Client: What stands out at this site on methylmalonyl-CoA epimerase from Eubacteriales?

Consultant: A cysteine, set in a helix near a leucine and two alanines, with a strand alongside. All the structures and binding verdicts here are computed, not measured.

Client: The target sequence is: MQIDHIGIACADAAQFLELYCTLMNGNIGQKTKYEEMGLDSTFINFNDTKIELLEPFETNSVISKFLDQRGNGLHHISFKVENIEAFYDRINKTGHEFLHEIRTIHEINKVKKYTFLSLRVSNNIMIEVFEEIIKNEGNAYEKL

The starting nanobody, numbered sequentially rather than by an antibody scheme, is: EVQLVESGGGLVQAGGSLRLSCVASGITISSHVMAWYRQPPGNERDWVATIGKDWTAYADSVKGRFTVSRDNAKNTLYLQMNSLEPEDTATYYCWDFNKNIWGQGTLVTVSS

Here is the predicted structure of the unmutated complex.
């Protein structure tokens, strides 16, 4: 298990880029528009980990609500795991809770499975846990 | 209509220099974060350089050889490429971070 990225809620992602690209030696990675969530996601890469900038373009997004209450800030920490079902089952057996059941996102060449720890368990820190599986020809899967 | 149009690519010998231009229309880029990427033949796009309001950043492979700049009066982004190497052969694209808009690219070929 490793920290994959830290998500930051921001009103204007471009304002963050000087810090992360010049002082911290990150490079701008993928920028993705998530229409259904009303936000743009920009990754900034650092060796083995990433910063994810979450910038809303709709006033009713979860990120807009975060900004209205807190301003710019750390939104979540994301952990990559090898087997999310095994992790989910192990944690449930300890009596700890998740925010929701494991959800699946199908992307062009990969499948992402993810959930969040309940805020009670995480002491009000948004903690995401996810697994990515690269689809190969013939339905063979590889982990990233 | 918003578009970015790259130009200035061509064939150049190793050790040579070339200046690429990216003319923006339909948007004003003066306050935007802009970048150059390149796609070598048969490979994915690699980051080259970024320019913000008062700052620049470069990939290690081009530091000291390439300079990104812009001319706000011409609404144009530049990439000055010096000491070119065959490994610099690629299609070069400009990108507007703020609008998430790409140009169509300009081919640079560096011969040994």

Does isoleucine in place of its Ala57, with leucine in place of Asn98, undermine what it does well?

Consultant: Yes, predicted binding falls sharply. Ala57 in CDR2 rests on target Cys21, while Asn98 in CDR3 grazes target Ala14 and Lys31. The variant has no reliable pose, so the cause is unclear.

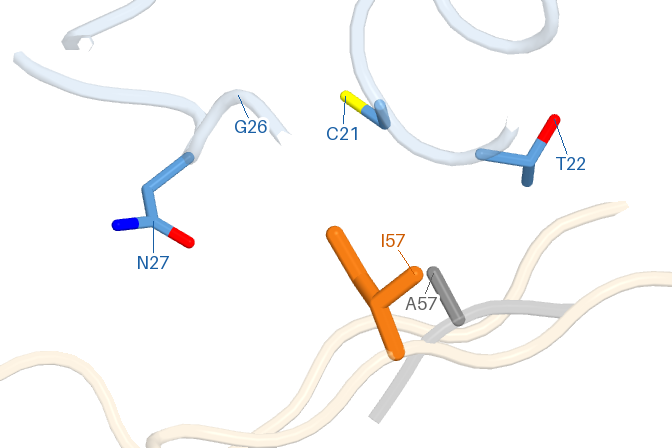
Isoleucine in place of Ala57 near target Cys21 and Thr22, with the old side chain gray, the new orange and the target blue. Throughout, dashed lines are the polar contacts of just the one model drawn; the description keeps to bonds found in a majority of the models.

Client: How would isoleucine in place of Val33 change engagement?

Consultant: Predicted engagement is about unchanged. This CDR1 residue keeps target Leu17 and reaches Ala14, but binder Phe97 loses target Ala13, perhaps an even trade. The starting design remains the incumbent.

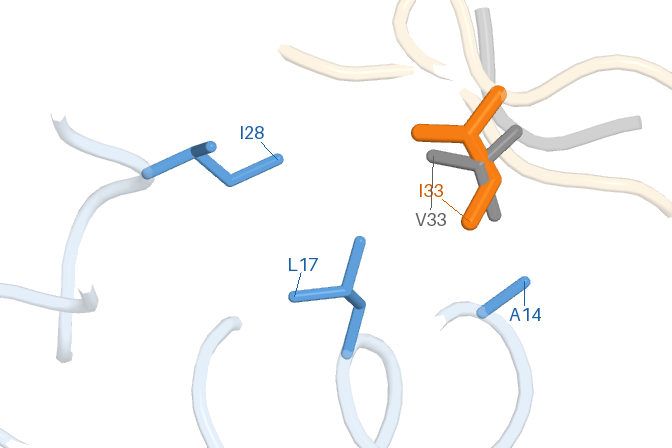
Isoleucine in place of Val33, with target Ala14, Leu17 and Ile28.

Client: What would you expect from proline in place of Val33 and valine in place of Phe97?

Consultant: Expect much weaker binding, with no credible pose. Phe97 in CDR3 spans the target's Ala13, Ala14, Leu17, Lys31 and Thr42. Valine may be too small for that, though proline could also distort CDR1.

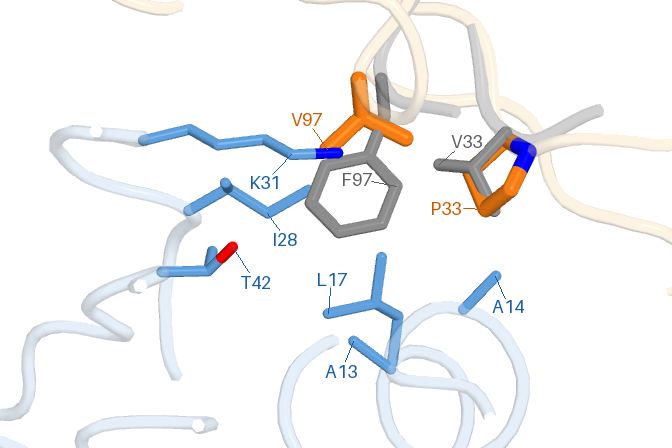
Valine at 97 and proline at 33, overlaid on the earlier pose near target Leu17 and Lys31.

Client: Do phenylalanine in place of Asn98 and methionine in place of Asn100 undermine the incumbent?

Consultant: Yes, severely, in the prediction. Both asparagines lie by target Lys31, and greasy replacements may suit that charged neighbour poorly, but no dependable pose shows this.

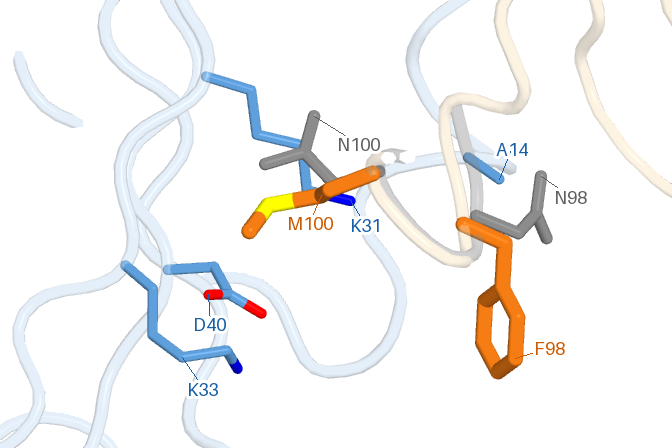
Phenylalanine at 98 and methionine at 100, overlaid on the earlier pose near target Lys31 and Lys33.

Client: How would lysine in place of Asp54 and leucine in place of Ala57 change engagement?

Consultant: They strengthen predicted engagement, giving a new incumbent. Leu57 adds target Thr22 to its Cys21 contact, although the binder's framework loses its hold on target Asn27 and Ile28. Position 54 makes no lasting contact either way, but neither edit can be credited alone.

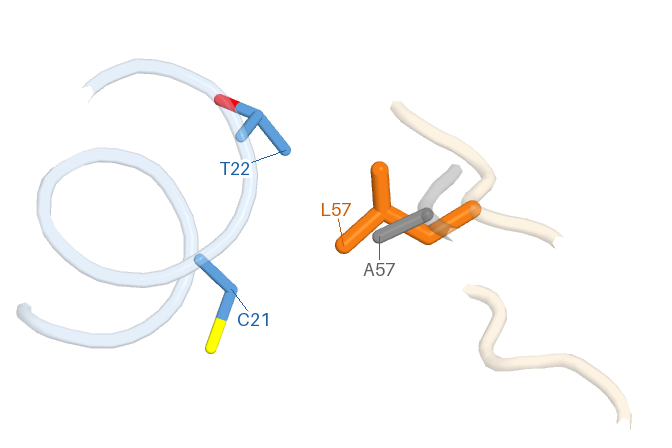
Leucine in place of Ala57, with target Cys21 and Thr22.

Client: What about isoleucine in place of Val33, leucine in place of Thr50, phenylalanine in place of Trp55 and alanine in place of Leu57?

Consultant: Expect stronger binding, probably, and all four carry forward. In CDR2, Leu50 meets target Leu17 and Cys21, where threonine had no steady contact. Phe55 keeps target Leu17 and Glu18 but drops Thr22, while Ile33 and Ala57 preserve their positions' contacts. Framework Tyr37 and Trp47 regain the target strand. Better hydrophobic packing is plausible, but the credit is shared.

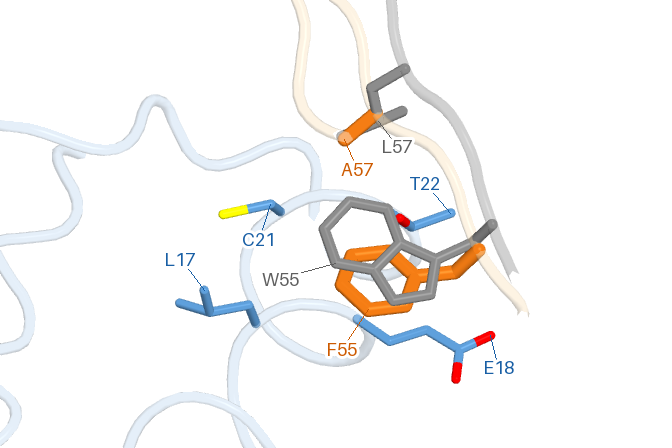
Phenylalanine at 55 and alanine at 57, with target Leu17, Glu18, Cys21 and Thr22.

Client: Do alanine in place of Leu50 and histidine in place of Ala57 undermine that incumbent?

Consultant: Yes, predicted binding weakens. Ala50 gives up target Leu17 and Cys21 and only brushes Ile28. His57 hydrogen-bonds to the target backbone at Cys21 and Gly26, but binder Thr56 and Lys63 lose their bonds to target Thr22 and Asn25. The new bonds apparently fail to repay the losses.

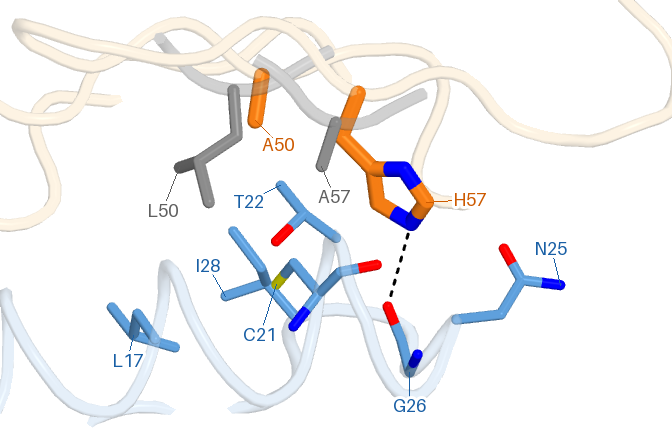
Alanine at 50 and histidine at 57, with target Leu17, Cys21 and Gly26.

Client: How would threonine in place of Ala57 alone change engagement?

Consultant: It weakens modelled engagement. Packing on target Cys21 and Thr22 becomes marginal, and the same Thr56 and Lys63 bonds vanish. Since leucine was tolerated, branching near the backbone or polarity seems likelier to blame than size.

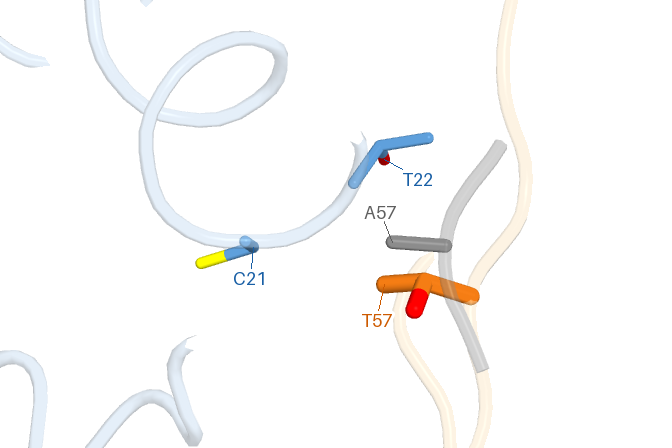
Threonine in place of Ala57, with target Cys21 and Thr22.

Client: What would you expect from methionine in place of Phe55 and leucine in place of Thr56?

Consultant: Expect far weaker binding. Met55 still touches target Leu17 and Glu18, but position 56 loses its backbone hydrogen bond to target Thr22, and binder Leu50, Ala57 and Lys63 also shed contacts. CDR2 seems to sit less snugly.

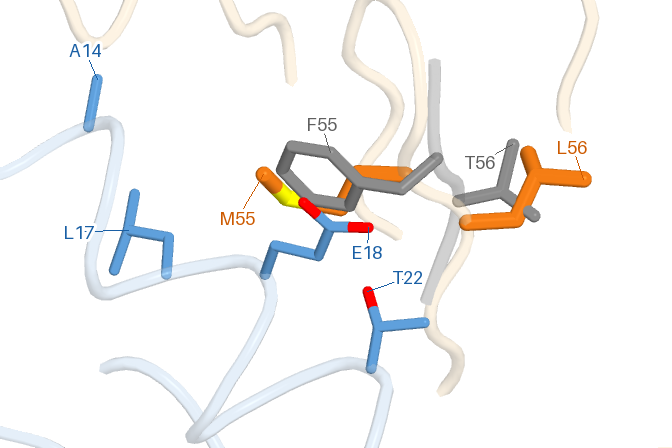
Methionine at 55 and leucine at 56, with target Leu17, Glu18 and Thr22.

Client: Is the incumbent undermined by phenylalanine in place of Ile33, valine in place of Leu50, leucine in place of Phe97 and histidine in place of Asn100?

Consultant: Yes, heavily, by prediction. The first three positions all pack on target Leu17, and the fourth on Lys31. With no trustworthy pose, the damage cannot be apportioned.

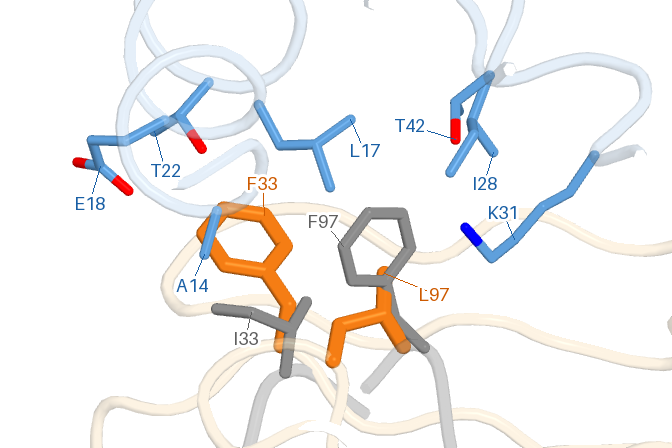
Phenylalanine at 33 and leucine at 97, with target Ala14, Leu17 and Lys31.

Client: How would phenylalanine in place of Leu50 change engagement?

Consultant: It greatly weakens predicted engagement. The ring trades target Leu17 and Cys21 for Ile28, and the pose shifts. Binder Lys53 and Lys54 gain backbone bonds to target Glu18, but Tyr37 and Trp47 leave the target strand. The ring is probably too bulky.

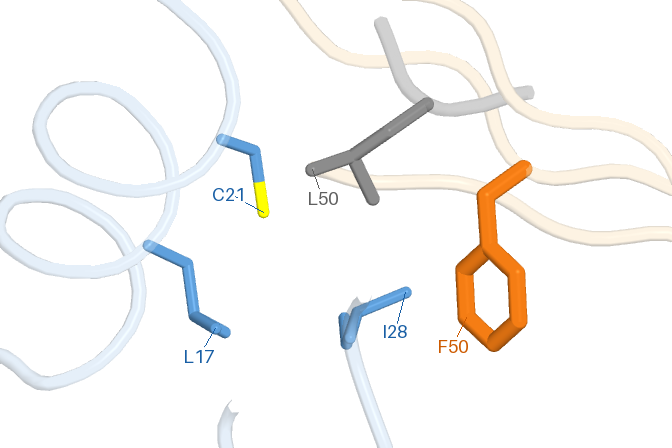
Phenylalanine in place of Leu50, with target Leu17, Cys21 and Ile28.

Client: And isoleucine in place of Leu50, with leucine in place of Phe97?

Consultant: Expect much weaker binding, with no convincing pose. Both edits stay hydrophobic, which suggests that shape matters too, either against target Leu17 and Cys21 or across the broad patch beneath Phe97.

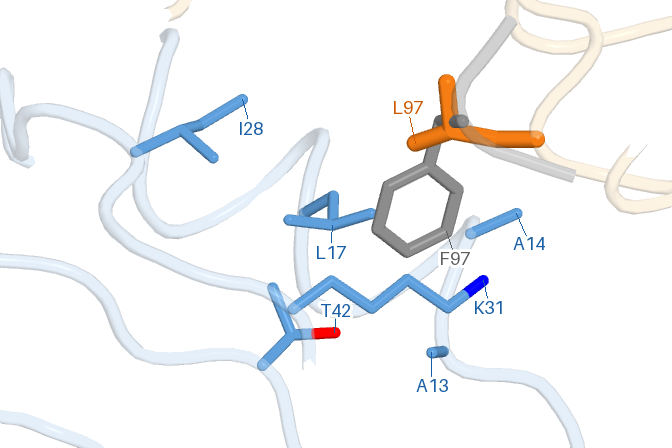
Leucine in place of Phe97, with target Leu17, Ile28 and Lys31.

Client: Do tyrosine in place of Phe55, leucine in place of Phe97, glutamate in place of Asn98 and aspartate in place of Asn100 undermine the incumbent?

Consultant: Yes, predicted binding drops steeply and no pose is reliable. Acids might seem suited to target Lys31, but they arrive with the loss of the Phe97 ring and a new hydroxyl near target Glu18, so their own effect is unknown.

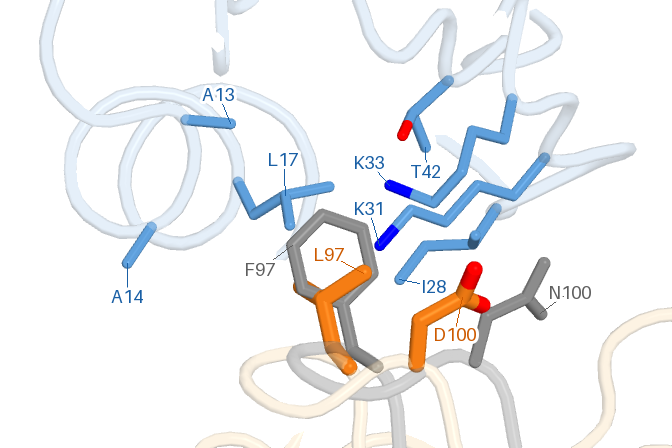
Leucine at 97 and aspartate at 100, with target Lys31, Lys33 and Thr42.

Client: How would tryptophan in place of Phe97 change engagement?

Consultant: It strengthens predicted engagement and becomes the incumbent. Trp97 keeps all of phenylalanine's packing and its backbone bond to target Lys31, and adds a hydrogen bond to target Thr42, presumably through the indole NH. Binder Asn98 gains a backbone bond to Lys31 too. These gains seem to outweigh some lost CDR2 contacts with target Leu17 and Thr22.

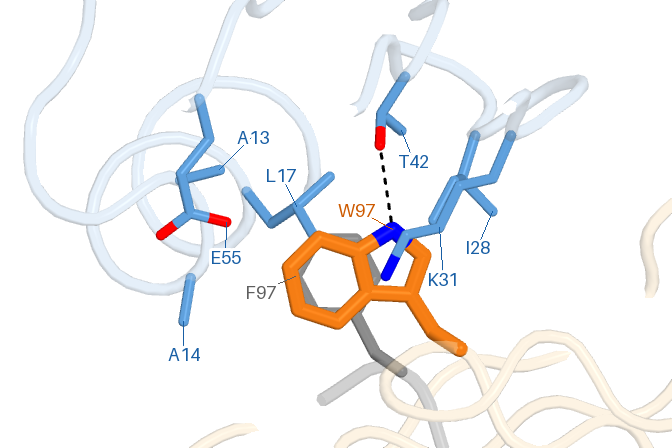
Tryptophan in place of Phe97, with target Leu17, Lys31 and Thr42.

Client: What would you expect from leucine in place of Trp97?

Consultant: Expect far weaker binding, without a dependable pose. This edit stands alone, so the position itself matters. Leucine probably cannot bridge the target's helix and strands as an aromatic ring does.

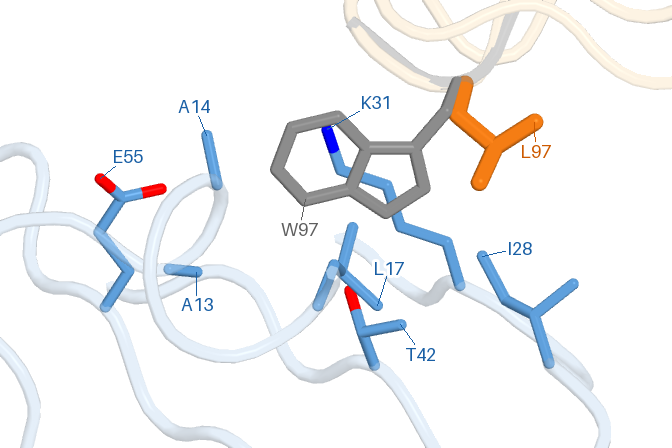
Leucine in place of Trp97, overlaid on the earlier pose near target Leu17, Lys31 and Thr42.

Client: Does valine in place of Ile33 undermine the incumbent?

Consultant: No, it keeps pace in the prediction, and Ile33 stays. Valine holds target Leu17 and gives up Ala14, a contact that appears dispensable.

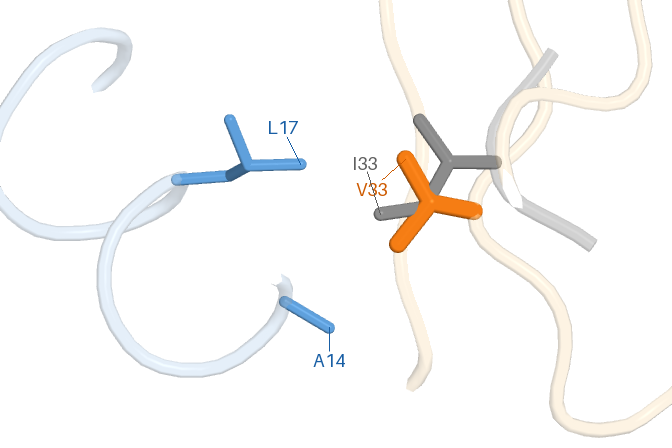
Valine in place of Ile33, with target Ala14 and Leu17.

Client: How would histidine in place of Phe55 change engagement?

Consultant: It sharply weakens predicted engagement. His55 keeps target Thr22 but swaps packing on Glu18 for a backbone hydrogen bond, and binder Lys53 and Lys54 form such bonds too. A larger, less polar ring seems to serve better than those extra bonds.

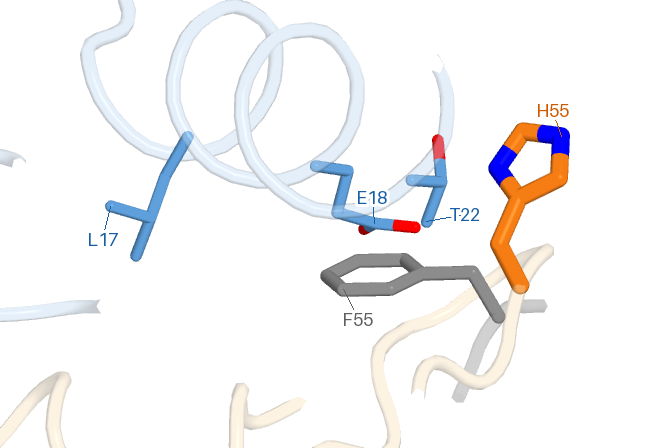
Histidine in place of Phe55, with target Leu17, Glu18 and Thr22.

Client: Which design comes out best?

Consultant: The one carrying Ile33, Leu50, Lys54, Phe55 and Trp97. It is predicted to bind far better than the start, with moderate confidence in its interface: EVQLVESGGGLVQAGGSLRLSCVASGITISSHIMAWYRQPPGNERDWVALIGKKFTAYADSVKGRFTVSRDNAKNTLYLQMNSLEPEDTATYYCWDWNKNIWGQGTLVTVSS

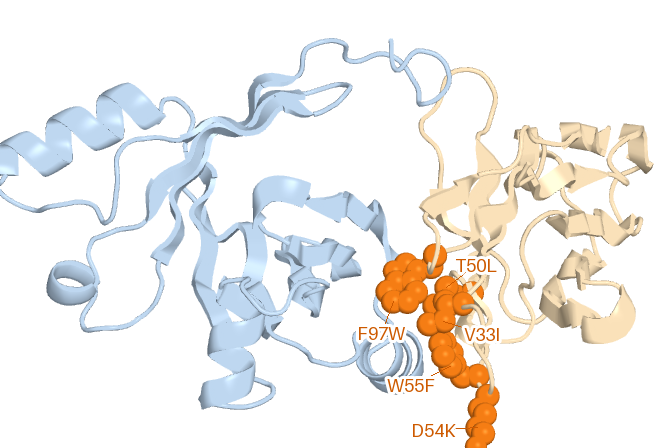
The final complex, target pale blue and binder pale orange, with side chains that differ from the start as orange spheres.

Client: What does this target want from a binder?

Consultant: The predictions favor a large aromatic at binder position 97, ideally tryptophan, covering the target's Ala13, Ala14, Leu17, Ile28 and Lys31 and bonding to Thr42. Along the target helix, they favor valine or isoleucine at 33 against Leu17, leucine at 50 and alanine at 57 against Cys21, and phenylalanine at 55 over Glu18 and Thr22. The best design also keeps its Tyr37, Trp47, Trp95, Asn98 and Asn100 along the target strand from Asn27 to Lys31. They disfavor leucine at 97, phenylalanine at 50, threonine at 57 and histidine at 55, and suggest avoiding trades of snug hydrophobic packing for extra hydrogen bonds.